Designing a minibinder against a DUF1579 domain-containing protein

A phenylalanine on a loop marks this site on the target, a DUF1579 domain-containing protein from Actinomycetes. Nearby strands carry more phenylalanines, aliphatic side chains, a histidine and several charged residues.

Target sequence: MNSFDFLVGTWDVANRYLTRRLAGSDEWEEFPGRAVSRPFFDGAGNFDEIVFPTKGWRGATLRAYDPAARLWSLHWVSSRTGRMDPPVVGRFQDGVGEFTGTDVWEGRPVRVRFIWSGITADSAHWQQAFALEGGEWETNWHMHLTRAT

Starting binder, 93 residues: MKKLLKNKKAAKKFIRKSFKMMKQAEEEGFTEEELEIFGQFPDYQFNKKFGDPKKPIFKRSDLKRLIEIVKENDEEAYVEVWLEIVEKYEKSQ

This is the structural model for those sequences.
Amino acid sequence: MNSFDFLVGTWDVANRYLTRRLAGSDEWEEFPGRAVSRPFFDGAGNFDEIVFPTKGWRGATLRAYDPAARLWSLHWVSSRTGRMDPPVVGRFQDGVGEFTGTDVWEGRPVRVRFIWSGITADSAHWQQAFALEGGEWETNWHMHLTRAT
Amino acid sequence: MKKLLKNKKAAKKFIRKSFKMMKQAEEEGFTEEELEIFGQFPDYQFNKKFGDPKKPIFKRSDLKRLIEIVKENDEEAYVEVWLEIVEKYEKSQ
């Protein structure tokens, strides 16, 4: 299935966040999150907000399906900047969603990858990775989602 | 960078679709903050089609102005104000 319908609802999120990216670091921070996701466009869109109460900031993601390309674009906005990041683009296949794009991290061009996996009615996993041009992927953020009732 | 209003008819058609999208979000109960986030997406989509998707056009004040027009349900004003924002942006480049 190539949709975000599974994500609709309210989620408790366990974050693991690499504190220094692209530095060979193994220093991870853990913190909670709470996400609420809702559908748009009869399921061809999805919008969520996530709050990180111990960190004092929040984010939002708009997800939109492009029927011509048959791909999803995922657009993140952090409360820290208030500006929408460059999107990652991709699709679900065999229950795993892989989405890629480009960005700039601390003045350096990077490739960005999101992976959605482990999807059940009550759980999901998201991860983000960066790679320098020609380099290996470094995962820098995990979200383990558990449906809140 | 492409001239954003080279095809004004196509731009207006796009802007009217954006109005309907924003109105739907407003009717579904999006808060003011949510509409300010959501409204960045039509800016992105417009730039992807007519300009540079890496260069957003709307300032925060532009988004707030357009959202007020959505709340007033005034599609024609929305189109006119969007075009005004684009023209102002192009002059500042």

All structures and binding effects described here come from computation, not from measurement.

At the start, the binder's second helix lays Ile37, Phe38 and Phe41 across the target's strands, while Met21 on its first helix meets the loop phenylalanine, which also happens to be numbered 41. Each trial makes one swap in the incumbent, the best binder so far, and is judged against it.

1. Histidine in place of the binder's Phe41, on the second helix, is predicted to be harmful. The phenylalanine rests against target Leu62, Ala64 and His75, whereas the variant cannot be placed reliably on the target. A smaller, more polar ring probably suits this largely nonpolar patch poorly.

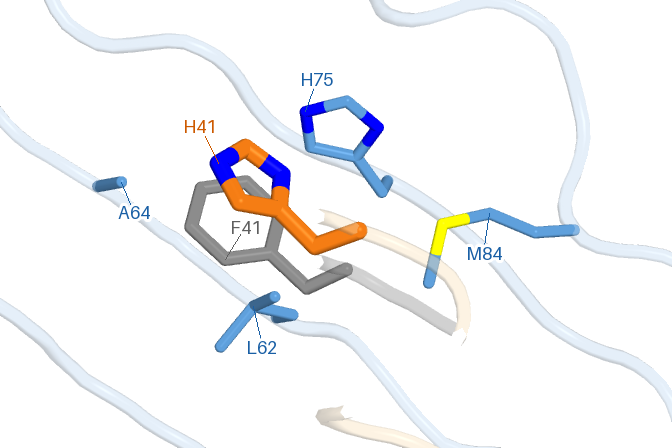
Histidine (orange, new) in place of binder Phe41 (gray, old), with target Leu62, Ala64, His75 and Met84 in blue. Each close-up shows one of several predicted models, with close polar atoms joined by dashes; the discussion ignores those that don't recur across predictions.

2. Tryptophan in place of Glu34, on the same helix, is also predicted to be harmful. The glutamate forms a salt bridge with target Arg38, although it lies near the like charge of target Glu49. No dependable binding arrangement emerges with tryptophan, whose bulky ring may fit badly among these charged groups.

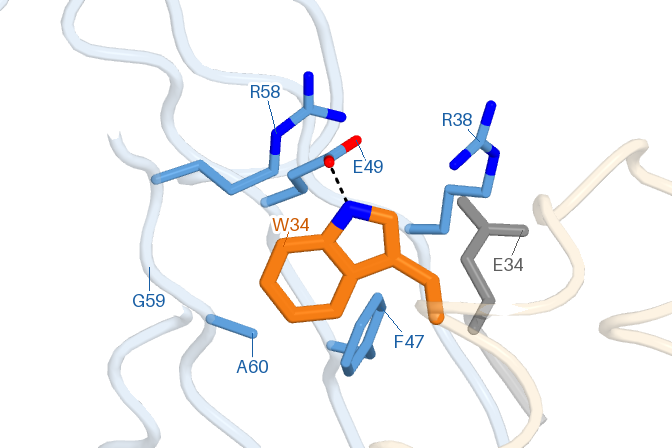
Tryptophan in place of binder Glu34, near target Arg38, Phe47, Glu49 and Arg58.

3. Isoleucine in place of Phe30, in the loop between the first two helices, is predicted to be harmless, ranking about level. It keeps the ring's contacts with target Phe40 and Phe47 but gives up Arg38, suggesting that an aliphatic group can serve here. With no gain, the starting design stays.

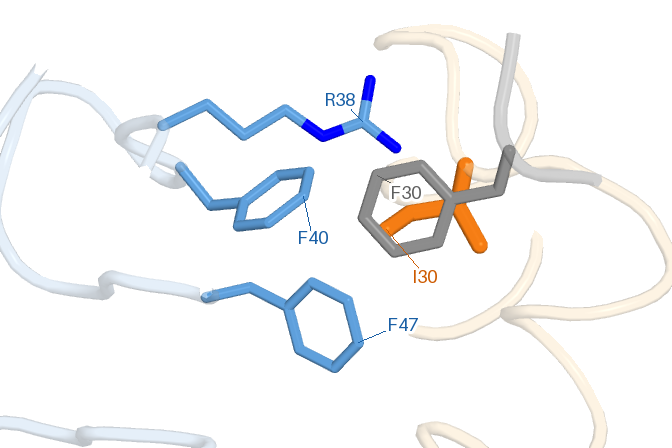
Isoleucine in place of binder Phe30, with target Arg38, Phe40 and Phe47.

4. With valine in place of Phe30, the predicted effect is harmful. The ring's packing on target Arg38, Phe40 and Phe47 gives way to an uncertain complex. One carbon smaller than isoleucine, valine may be too short to reach the target's rings.

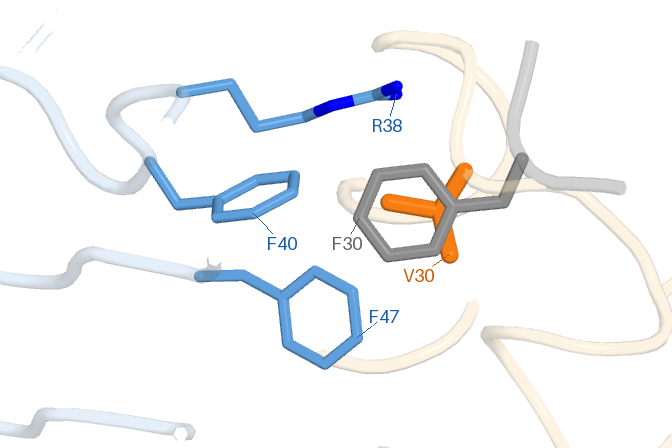
Valine in place of binder Phe30, with target Arg38, Phe40 and Phe47.

5. Leucine in place of the binder's Phe41 is predicted to be harmless but no improvement, so it is not kept. Leucine still touches target Leu62 and His75, though not Ala64, and binder Phe38 loses target Phe47. Set beside histidine, this suggests that nonpolar character matters more here than aromaticity.

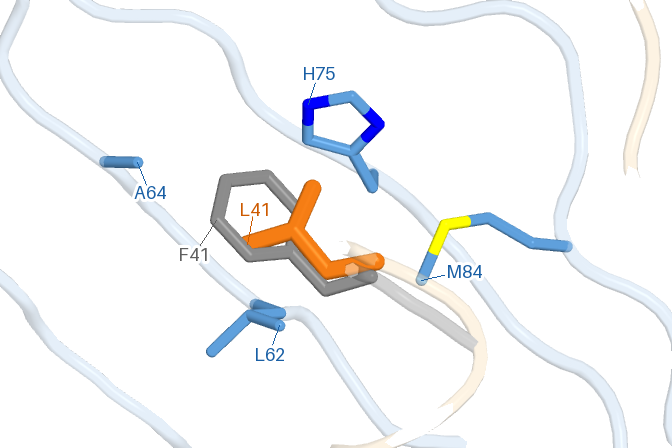
Leucine in place of binder Phe41, with target Leu62, Ala64, His75 and Met84.

6. Aspartate in place of Gln40, on the second helix, is predicted to be very harmful. Glutamine hydrogen-bonds to the backbone of target Gly82 and Met84 and lies against Met84. The variant has no trustworthy placement. Plausibly, a short, charged side chain is costly to bury against this target loop.

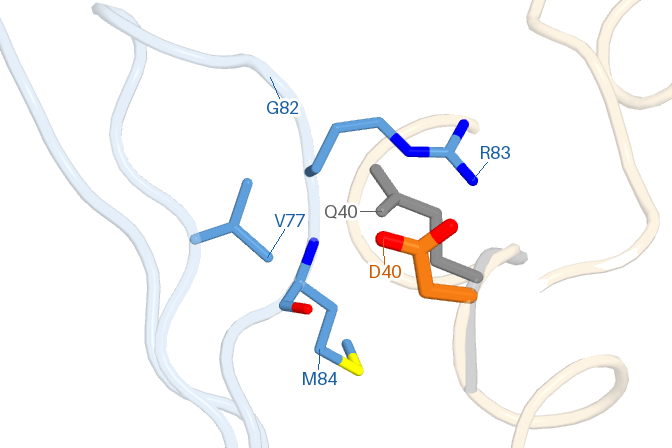
Aspartate in place of binder Gln40, laid onto the earlier design's pose, with target Val77, Gly82, Arg83 and Met84.

7. For glutamine in place of Tyr44, further along that helix, the prediction is harmless, with little change. Tyrosine packs against target His75 and Pro87. Glutamine instead hydrogen-bonds to target His75 and the Asp85 backbone and touches Met84. The new contacts seem to offset the old, and the incumbent stands.

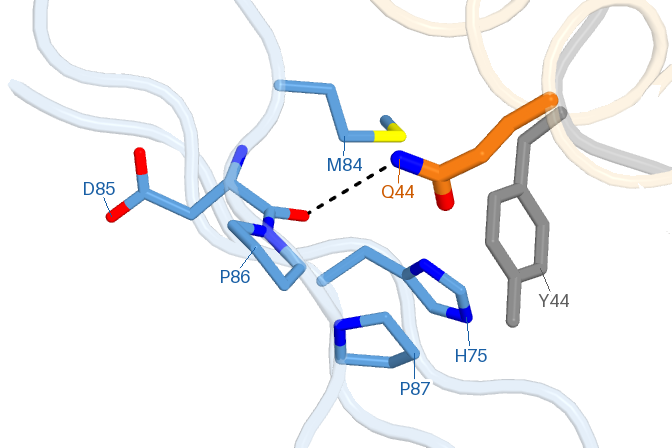
Glutamine in place of binder Tyr44, with target His75, Met84, Asp85 and Pro87.

8. Tyrosine in place of Pro42, within the second helix, is predicted to be very helpful and gives a new incumbent. Proline makes no lasting target contact, and tyrosine only grazes target Phe41. Elsewhere, binder Glu28 gains a backbone hydrogen bond to target Arg38, binder Glu34 loses its salt bridge, and binder Ile37 trades target Ala60 for Leu62. The tyrosine's own contact hardly explains the gain. Proline lacks the amide hydrogen that helical bonding uses, so removing it may steady the helix.

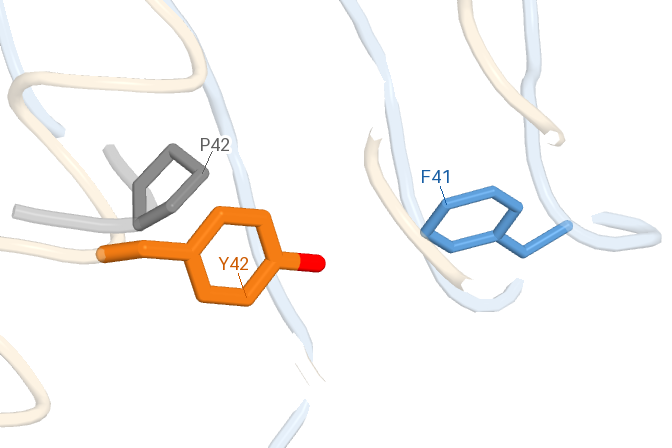
Tyrosine in place of binder Pro42, with target Phe41.

9. Lysine in place of Gln24, on the first helix of the design now carrying Tyr42, is predicted to be very harmful. Glutamine leans on target Phe41, while lysine forms a salt bridge with target Asp42 instead. An ion pair, perhaps weakened by water, apparently cannot replace packing on that ring.

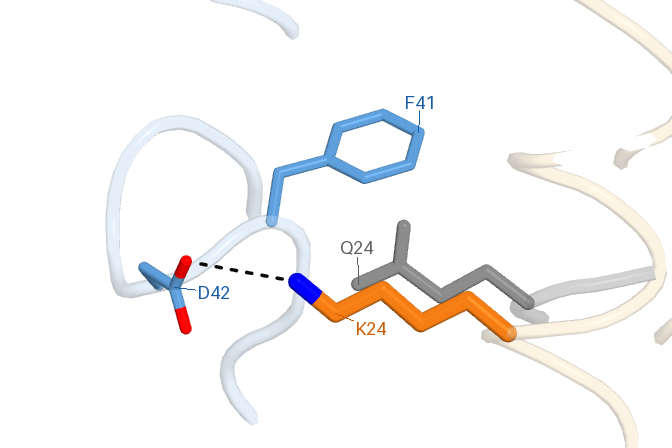
Lysine in place of binder Gln24, with target Phe41 and Asp42.

10. Tyrosine in place of Lys59, in a binder loop, is likewise predicted to be very harmful. Lysine merely brushes target Arg83, yet the variant finds no convincing position on the target. The contacts do not explain this result.

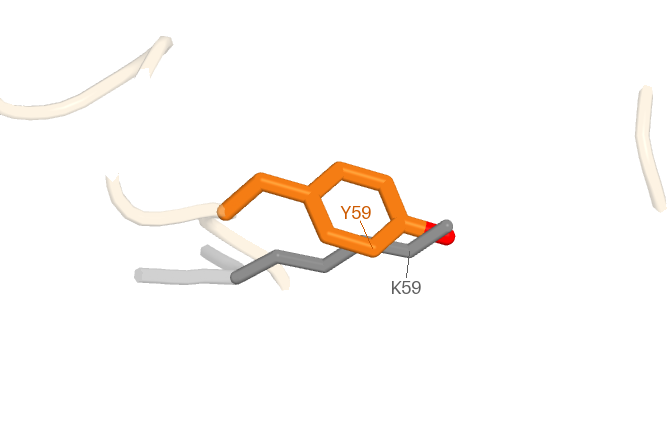
Tyrosine in place of binder Lys59, with no target residue close enough to draw.

11. Putting tryptophan in place of Gly29, in the loop after the first helix, is predicted to be very harmful. Either residue only skims target Arg38, but neighboring binder Phe30 loses target Phe40. Glycine may permit a backbone turn that positions Phe30.

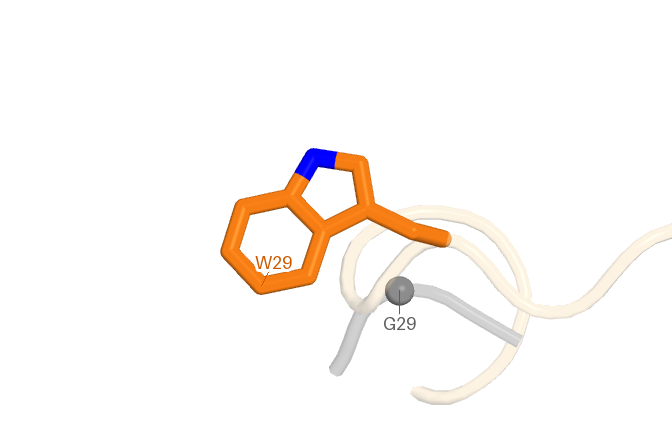
Tryptophan in place of binder Gly29, with no target residue near enough to show.

12. Tryptophan in place of Ile37, on the second helix, has a very harmful predicted effect. Isoleucine nestles among target Phe47, Leu62 and Val77, and with tryptophan the binding geometry is unresolved. The likely trouble is size, since a snug hydrophobic space need not accept a larger hydrophobic group.

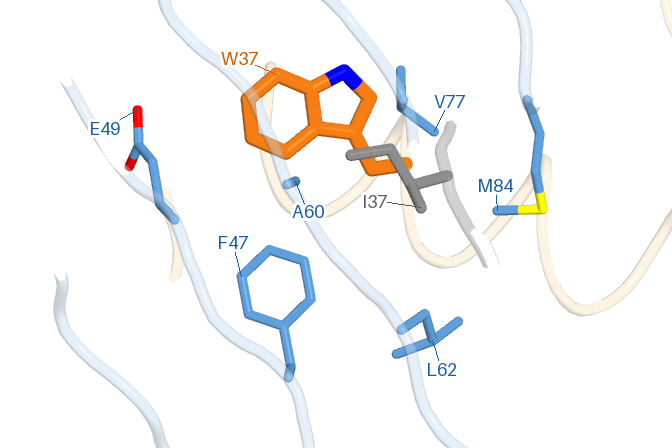
Tryptophan in place of binder Ile37, with target Phe47, Ala60, Leu62 and Val77.

13. Tryptophan in place of the binder's Phe41 is predicted to be very harmful too. It retains the incumbent's contacts with target Leu62, Ala64, His75 and Met84, and even adds a hydrogen bond to His75. However, binder Gln24 loses target Phe41. The larger ring may nudge the binder out of a fit that phenylalanine or leucine allows.

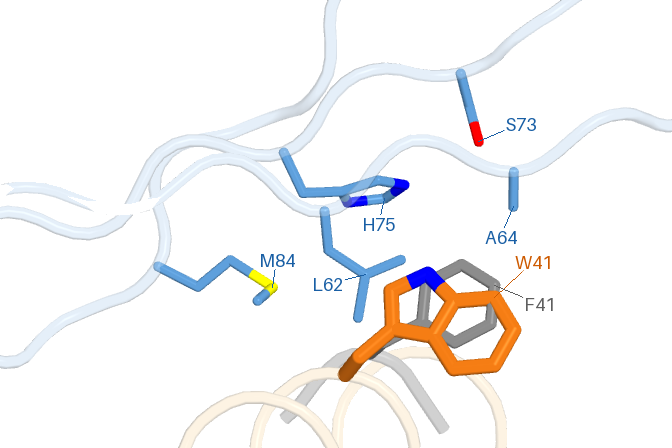
Tryptophan in place of binder Phe41, with target Leu62, Ala64, His75 and Met84.

14. For isoleucine in place of Glu28, on the first helix, the prediction is very harmful. Glu28 makes a backbone hydrogen bond to target Arg38 and rests on target Phe41, while isoleucine scarcely reaches target Arg38 and Pro39. Binder Glu34 regains its salt bridge, but binder Gln24, Ile37 and Phe58 lose contacts with target Phe41, Leu62 and Arg83, respectively. Such scattered losses suggest that the whole binder shifts.

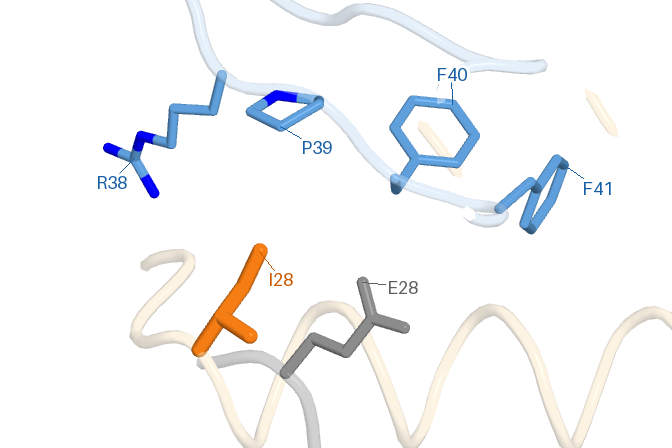
Isoleucine in place of binder Glu28, with target Arg38, Pro39, Phe40 and Phe41.

15. Tyrosine in place of Phe30 is predicted to be harmful. The ring still meets target Arg38 and Phe47 but leaves Phe40, which the tolerated isoleucine keeps. Binder Glu28 also loses its bond to target Arg38, and binder Ile37 its contact with target Leu62. The added hydroxyl may displace the ring from its nonpolar seat.

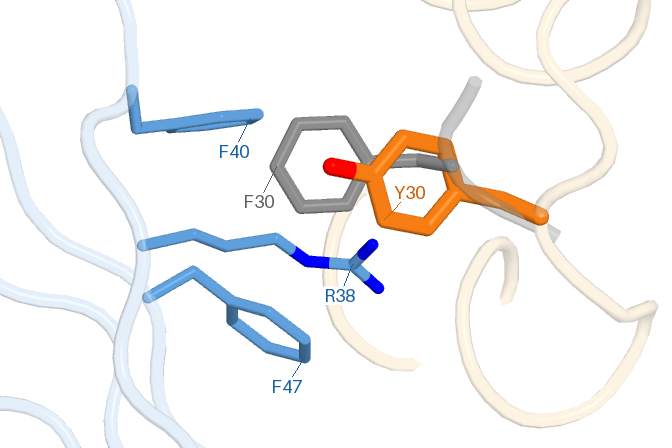
Tyrosine in place of binder Phe30, with target Arg38, Phe40 and Phe47.

16. Methionine in place of Gln40 is predicted to be helpful and is kept. It gives up glutamine's hydrogen bonds to the target backbone and its contact with target Arg83, packing instead against target Val77 as well as Met84. Binder Phe38 gains target Phe41, while binder Phe58 loses its backbone bond to target Arg83. Together with aspartate, this suggests that a long nonpolar side chain suits the spot better than a polar or charged one.

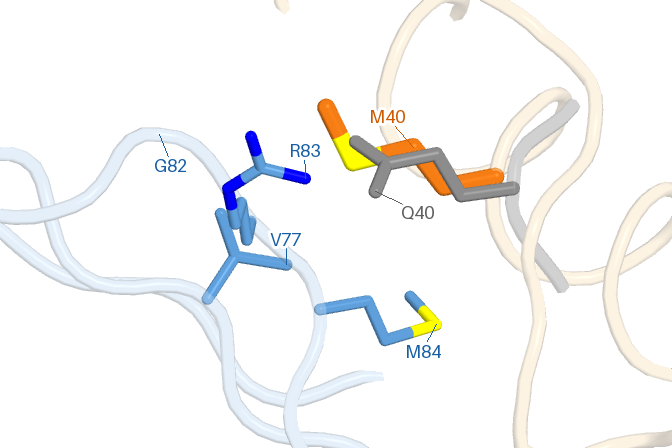
Methionine in place of binder Gln40, with target Val77, Gly82, Arg83 and Met84.

The best design carries tyrosine in place of Pro42 and methionine in place of Gln40. It is predicted to be far better than the start, and its interface is modelled with confidence.

Final binder: MKKLLKNKKAAKKFIRKSFKMMKQAEEEGFTEEELEIFGMFYDYQFNKKFGDPKKPIFKRSDLKRLIEIVKENDEEAYVEVWLEIVEKYEKSQ

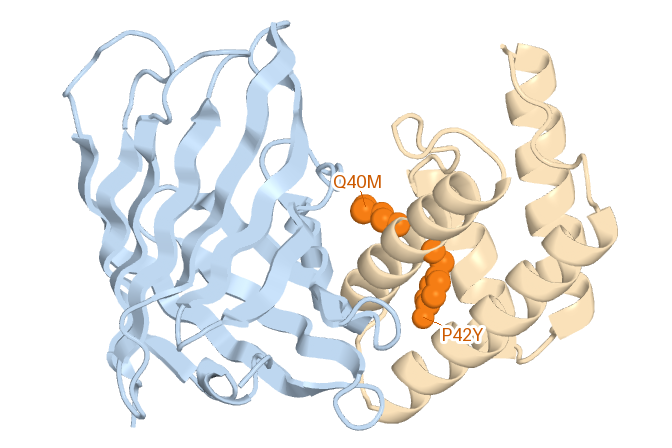
The final complex, with the target pale blue, the binder pale orange, and binder Met40 and Tyr42 as orange spheres.

For this target, the predictions favor a helix with a closely fitted nonpolar face. Binder Ile37 and Phe38 cover target Phe47 and Leu62, binder position 41 takes phenylalanine or leucine, and methionine at 40 reaches target Val77 and Met84. On the same helix, tyrosine is much preferred to proline at 42, and position 44 accepts tyrosine or glutamine.

Outside that helix, the predictions favor phenylalanine or isoleucine at binder position 30, against target Phe40 and Phe47, with glycine just before it. They also favor keeping binder Gln24 and Glu28 against target Phe41. The binder swaps they disfavor are tryptophan at 29, 34, 37 or 41, histidine at 41, aspartate at 40, valine or tyrosine at 30, lysine at 24, isoleucine at 28 and tyrosine at 59. In these models, an extra hydrogen bond or salt bridge does not make up for disturbed packing.